Biochemist: The target is a DUF2441 domain-containing protein from Burkholderiaceae, and the site mixes arginines and lysines with acidic and greasy side chains. How does a nanobody satisfy those charges while covering the nonpolar surface?

The target sequence: MARYFHVDRRARFVAGQAVELSRPDLAAVPDLAQHFNGLFPAGVSAHGMQYLNLDVKAGNGEPATELIWEYVRRAHFPDRPSRFTATCAWRDLDEARAWRSRAGMPNAKIWTLGAAEGFIANMSLLHVGTSTLRASQFAHAYWAGEQGPELDGMPPPCWEVLLCGPITVGDEV

The starting nanobody: QVQLQESGGGLVQPGGSLRLSCAASGSILRDYEVGWYRQPPGKQREWVATIVGELFKEYADSVKGRFAISRDNAKNTVYLQMNDLKPEDTAVYYCNADERFGDSWGQGTQVTVSS

Structure prediction before any mutation:
């Protein structure tokens, strides 16, 4: 088990809790329920619940970007953990604090998480470029665990960890 | 940046009902994960309920079966229907809208459950 740091933007963690996957209530829409169960038979993370249930065009297209990344993963990198079932974390507290500040959440609590070794990827690549071909290139670099192309205006690399499997919430830091 | 205003709080007897409203301006609440939180006297803020899109609602165990979260997109408003209120539900209730670059909180509305 390794120790990671998670910014609890939803303010819902308590010490000692296991992080669980969940399912939307789709009883009124059984064809959509069948589709969801085909994609995510074990359920999804809190991240997955948010982005599967938001309008595809919400914000600056972040839900669409998440979906592009997932289908690139399924097609080319099927052994990587899905962002829809993983918990995002950081390997070190200073990185978690820096991300919290850049994300505009200065009051969000940071928790330690205990988990198996996760997949490390450059979350700066989730910027959908100016073309669909560029977005596809960024998605491939992300799932390969690479920094990606060096382009003008790209933010510095931001190395997140995708955690899956048993995750235990430790102490607030 | 979305701006949030809670309303509908007040004094109610045990067993009574209230409906809280979270009205938004500056952005459309449909595009957010929206939550209700409460801060009881002398305690830390705690999560109550969440709505995302049309299909996902979740509740804290302490309020399941008594509280219902909903959204009216035409009014850009999220509601918390609170039934069978108990003294332990006394708190300032806040709504929160969460998205990619942080969150927005309202000013809160006081709910007091007392005989």

Structural biologist: Every structure and binding outcome here is computed, and none is measured. Numbering runs sequentially along each chain, without an antibody scheme. Replacements are always in the binder, and each design is compared with the parent sequence, the best so far.

Biochemist: What does E58R+E99G+F101L do?

Structural biologist: E58 in CDR2 forms a salt bridge with target R12. In CDR3, E99's backbone hydrogen-bonds to target R9, and F101 grazes target A103 and G104. The design falls far behind in the prediction, with no reliable pose. Arginine facing R12 may be repelled, but no replacement is isolated.

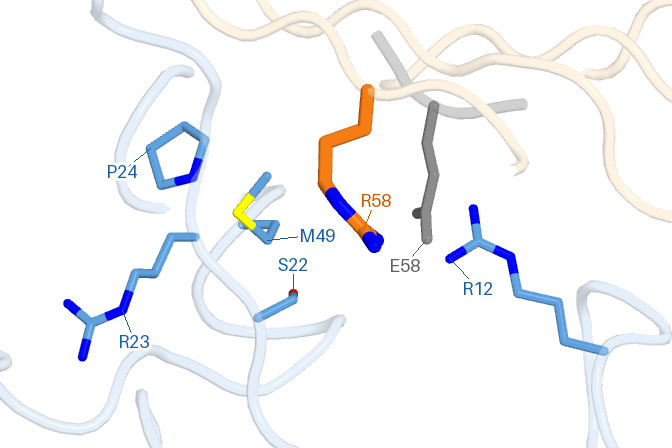
E58R near target R12 and M49, with the old side chain gray, the new one orange and target residues blue. Each close-up shows one of several predicted models, with close polar atoms joined by dashes; some don't hold up in repeat predictions, and the text doesn't count them.

Biochemist: And T50V, in CDR2?

Structural biologist: T50 brushes target R12. Predicted affinity is about unchanged. Valine makes no lasting contact, so the hydroxyl seems to contribute little here.

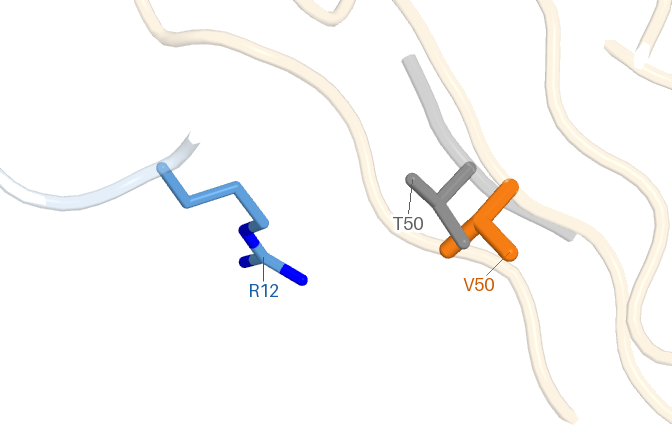
T50V beside target R12.

Biochemist: What about F56L+R100S+F101P?

Structural biologist: F56 in CDR2 rests against target P24, M49 and N53, R100 pairs with target E62, and F101 makes its glancing contacts. The combination is expected to reduce affinity greatly. No dependable pose emerges; lost packing, lost charge or a proline-constrained loop could each contribute.

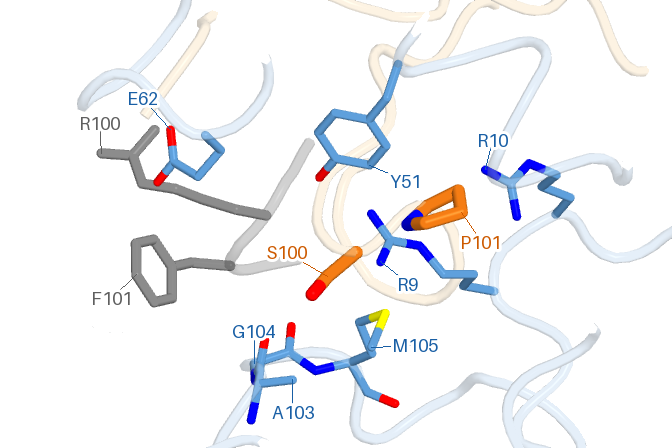
R100S+F101P laid onto the earlier pose, near target R9, E62 and A103.

Biochemist: How does D31I fare in CDR1?

Structural biologist: D31 lies against target A58. This design comes out behind in the prediction. Isoleucine only skims target L54, and the pose shifts. Binder Y32 gains packing on target Y51 and L54, but that apparently fails to offset losses such as binder Y37's hydrogen bond to target R10.

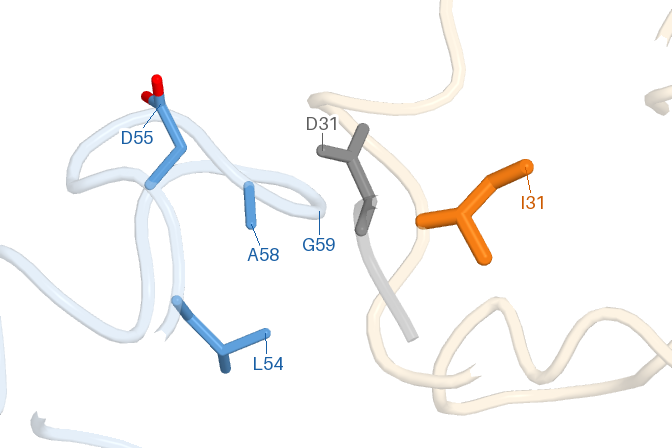
D31I near target L54 and A58.

Biochemist: Suppose we take E99G+F101H?

Structural biologist: E99 holds target R9 through its backbone, while F101 hardly reaches target A103 and G104. The pair is expected to enhance affinity and becomes the parent sequence. G99 only grazes target R9, and H101 target E62 and A103, so the contacts don't explain the gain.

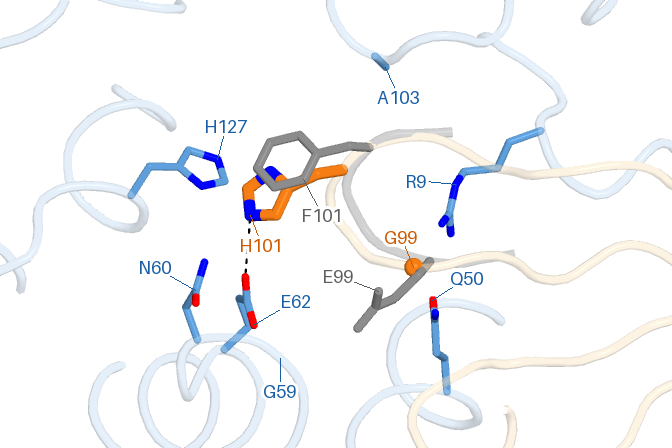
E99G+F101H near target R9, E62 and A103.

Biochemist: What happens with G53E?

Structural biologist: G53 in CDR2 just meets target N53. Predicted affinity drops sharply, and no trustworthy pose remains. The loop may need glycine's flexibility, or lack room for a carboxylate near target D55.

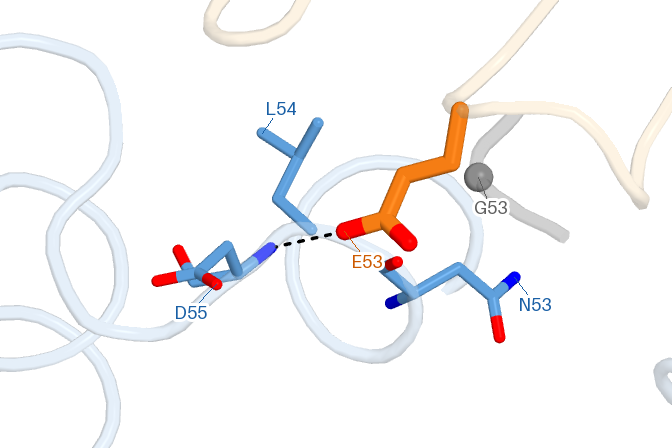
G53E near target N53, L54 and D55.

Biochemist: And F56Y?

Structural biologist: Phenylalanine sits against target P24, M49 and N53. Tyrosine comes out ahead in the prediction and is kept. It touches the same residues; its hydroxyl may suit this partly polar patch, though no new hydrogen bond is evident.

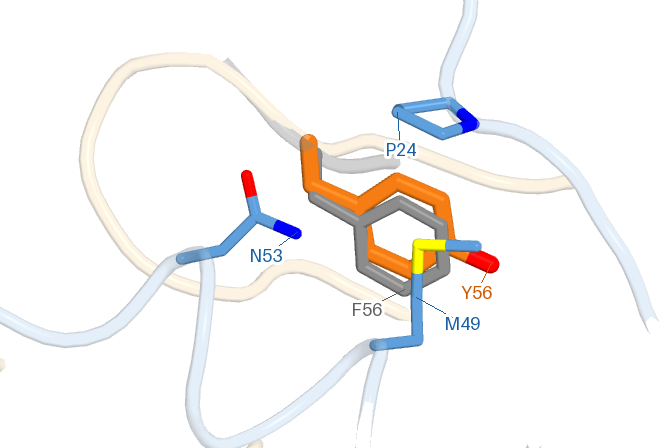
F56Y against target P24, M49 and N53.

Biochemist: What about its neighbor, with L55Y?

Structural biologist: L55 lightly touches target L32 and N53. The prediction is essentially level. Tyrosine covers target L26, V29 and L32 and makes a backbone hydrogen bond with target D25, but binder Y56 loses target P24, perhaps cancelling the benefit.

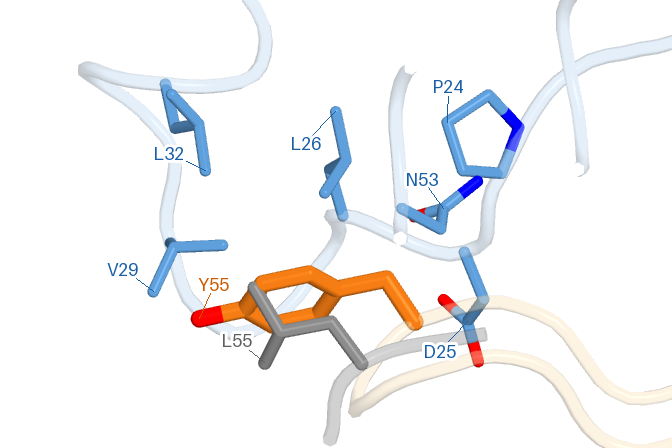
L55Y near target D25, L26, V29 and L32.

Biochemist: How does H101W do?

Structural biologist: H101 skims target A103 and G104. Tryptophan is expected to reduce affinity, so histidine stays. The larger ring leans on target H127, perhaps too little contact to repay accommodating its bulk.

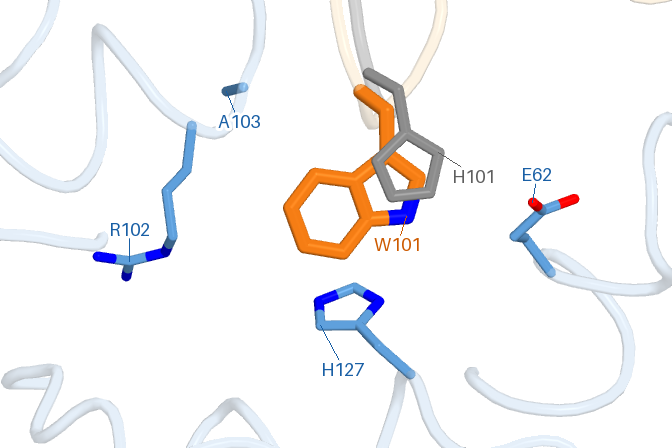
H101W near target A103 and H127.

Biochemist: And R30E+E58D+D98I?

Structural biologist: R30 in CDR1 grazes target L54, E58 pairs with target R12, and D98 in CDR3 with target R9. The design comes out ahead in the prediction, and all three carry forward. E30 and binder D31 now form salt bridges with target K57, although E30 is near the like-charged target D55. D58 has no persistent contact. I98 packs against target R9 and R10, with a backbone hydrogen bond to target Q50. Arginine's hydrocarbon stem can welcome a nonpolar partner, which may help, but credit cannot be divided.

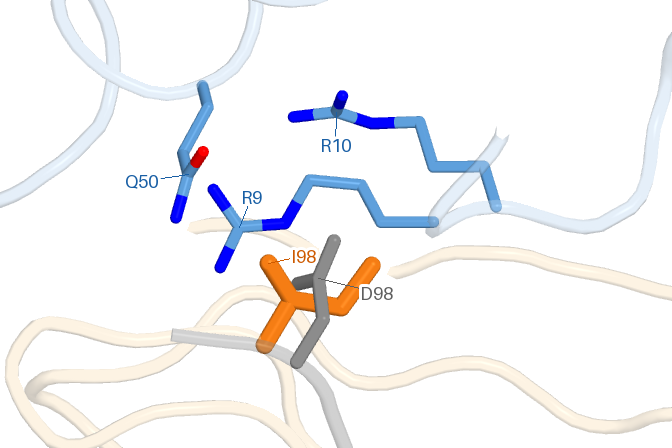
D98I against target R9, R10 and Q50.

Biochemist: What does L55Y do in this parent sequence?

Structural biologist: Leucine now rests on target L26. Expected affinity hardly moves. Tyrosine adds target V29 and L32, a wider footprint that seems to bring no net benefit.

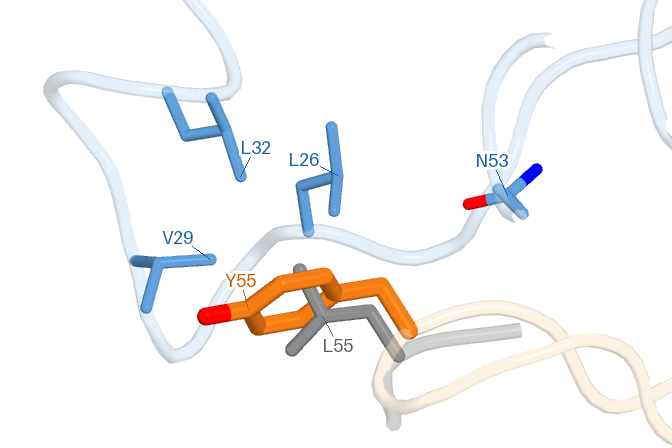
L55Y beside target L26, V29 and L32.

Biochemist: And Y56M+I98L?

Structural biologist: Y56 covers target P24, M49 and N53; I98 engages target R9, R10 and Q50. Together the replacements are expected to reduce affinity. M56 loses P24, while L98 gains target M105 but loses the Q50 hydrogen bond. Binder D103 also gives up its salt bridge with target R9. Shape may matter beyond greasiness, at either position.

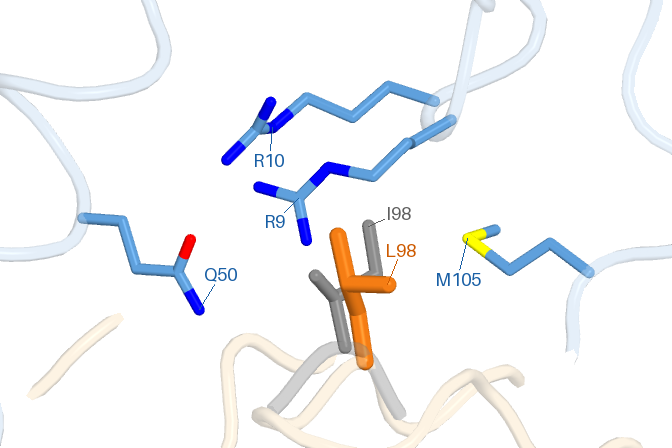
I98L near target R9, R10, Q50 and M105.

Biochemist: What about H101W in the present background?

Structural biologist: H101 scarcely touches target A103. Here tryptophan is expected to enhance affinity, and it joins the parent sequence. It packs against target M123, L126 and H127. Binder R100 trades its salt bridge with target E62 for a hydrogen bond to that residue's backbone, and reaches target L126. Since the same replacement fell behind earlier, R30E+E58D+D98I probably lets the loop seat the ring on this largely nonpolar patch.

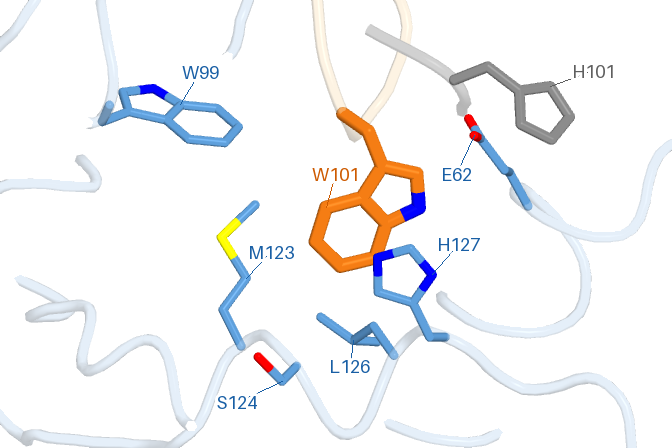
H101W near target M123, L126 and H127, with the old binder laid onto the new pose.

Biochemist: How does Y32N+G102L fare?

Structural biologist: Y32 in CDR1 brushes target L54, and G102 in CDR3 target R9 and A103. The pair comes out behind in the prediction. N32 touches little, and L102's backbone hydrogen-bonds to target R9. However, binder I98 loses target R10, and binder R100 loosens from target E62 and E66, suggesting a disturbed CDR3.

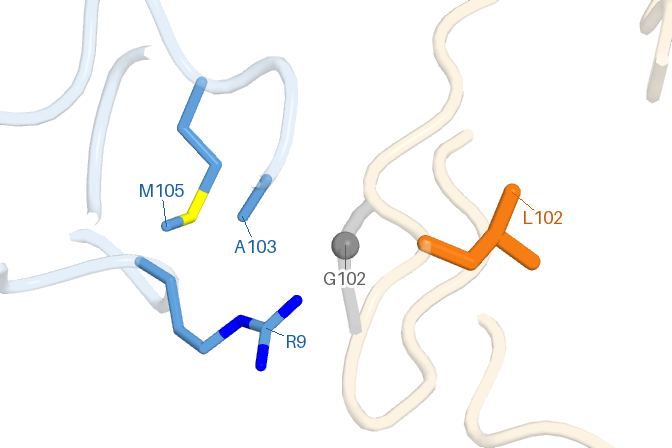
G102L near target R9, A103 and M105.

Biochemist: And I28D+L55Y+G102S?

Structural biologist: I28 in CDR1 has no stable contact, L55 skims target L26, L32 and N53, and G102 grazes target R9 and A103. The prediction shows no real change. D28 pairs with target K57, Y55 covers target L26, V29 and L32, and S102 meets A103. K57 already has acidic partners, so another may add little.

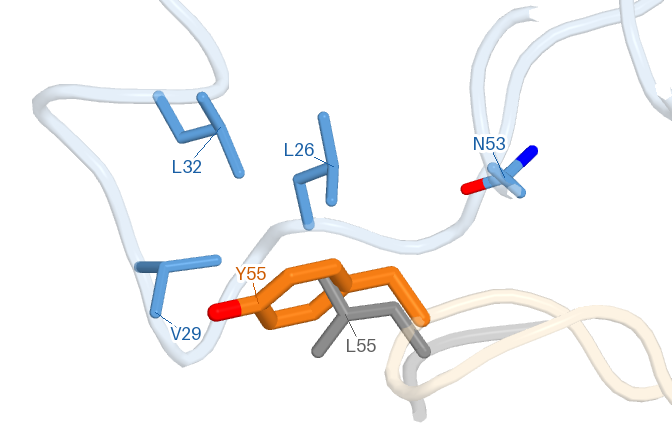
L55Y near target L26, V29, L32 and N53.

Biochemist: What about L55Y+G102S alone?

Structural biologist: Leucine and glycine start with those same light contacts. This design draws level in the prediction. Tyrosine and serine pack as before, so omitting D28 appears to cost little.

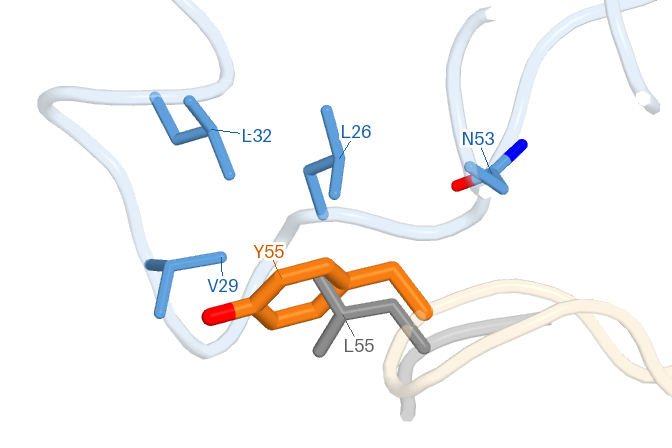
L55Y alongside target L26, V29 and L32.

Biochemist: And I28D+E54A+G102S?

Structural biologist: I28 lacks a steady partner, E54 in CDR2 grazes target N53, and G102 lightly meets target R9 and A103. Expected affinity stays about the same, so the parent sequence stands. D28 pairs with target K57, S102 rests on A103, and A54 loses contact. These positions seem tolerant of such modest replacements.

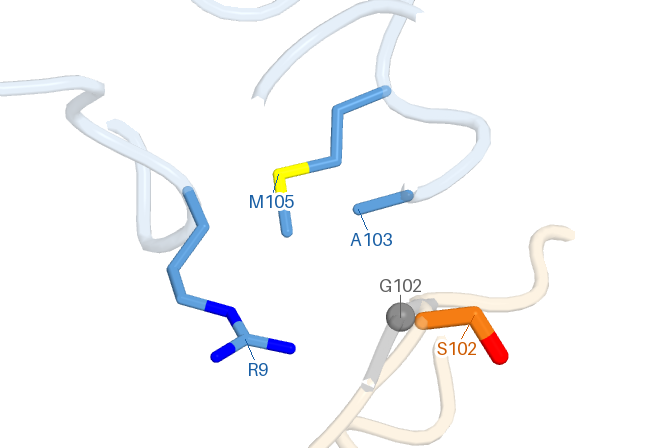
G102S near target R9, A103 and M105.

Biochemist: Which design is best overall?

Structural biologist: The one carrying R30E+F56Y+E58D+D98I+E99G+F101W. It comes out far ahead of the start in the prediction, with a confidently modelled interface.

Its sequence: QVQLQESGGGLVQPGGSLRLSCAASGSILEDYEVGWYRQPPGKQREWVATIVGELYKDYADSVKGRFAISRDNAKNTVYLQMNDLKPEDTAVYYCNAIGRWGDSWGQGTQVTVSS

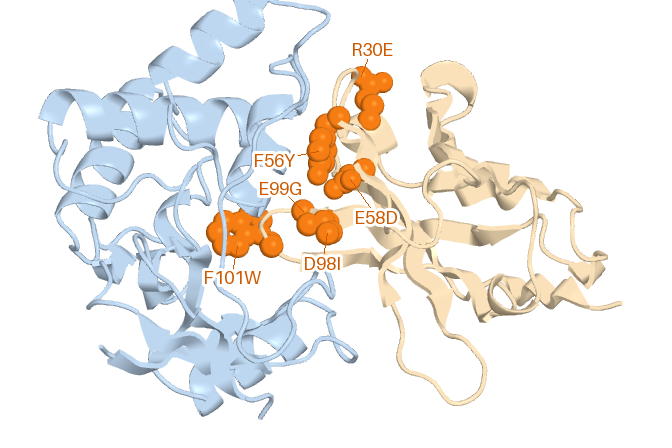
The final complex, target pale blue and binder pale orange, with side chains that differ from the start as orange spheres.

Biochemist: So what does this target want from a binder?

Structural biologist: The predictions favor acidic residues facing its basic ones: binder E30 and D31 at target K57, binder E33 at target R10, and binder D103 at target R9. Binder R100 supplies the opposite charge, pairing with target E66 and hydrogen-bonding to target E62.

They also favor well-fitted packing: binder I98 along target R9 and R10, binder Y56 on target M49 and N53, and binder W101 on target M123, L126 and H127, though tryptophan helps only with the supporting replacements present. Binder V52 covers target Q50, N53 and L54, while framework Y37 and W47 rest on target R10 and R12.

Avoid glutamate at binder 53 and isoleucine at 31. Arginine at 58, a nonaromatic residue at 56, S100, P101 and L102 are also suspect, though they appear only in combinations. Tyrosine at binder 55 and aspartate at 28 add contacts without a predicted gain.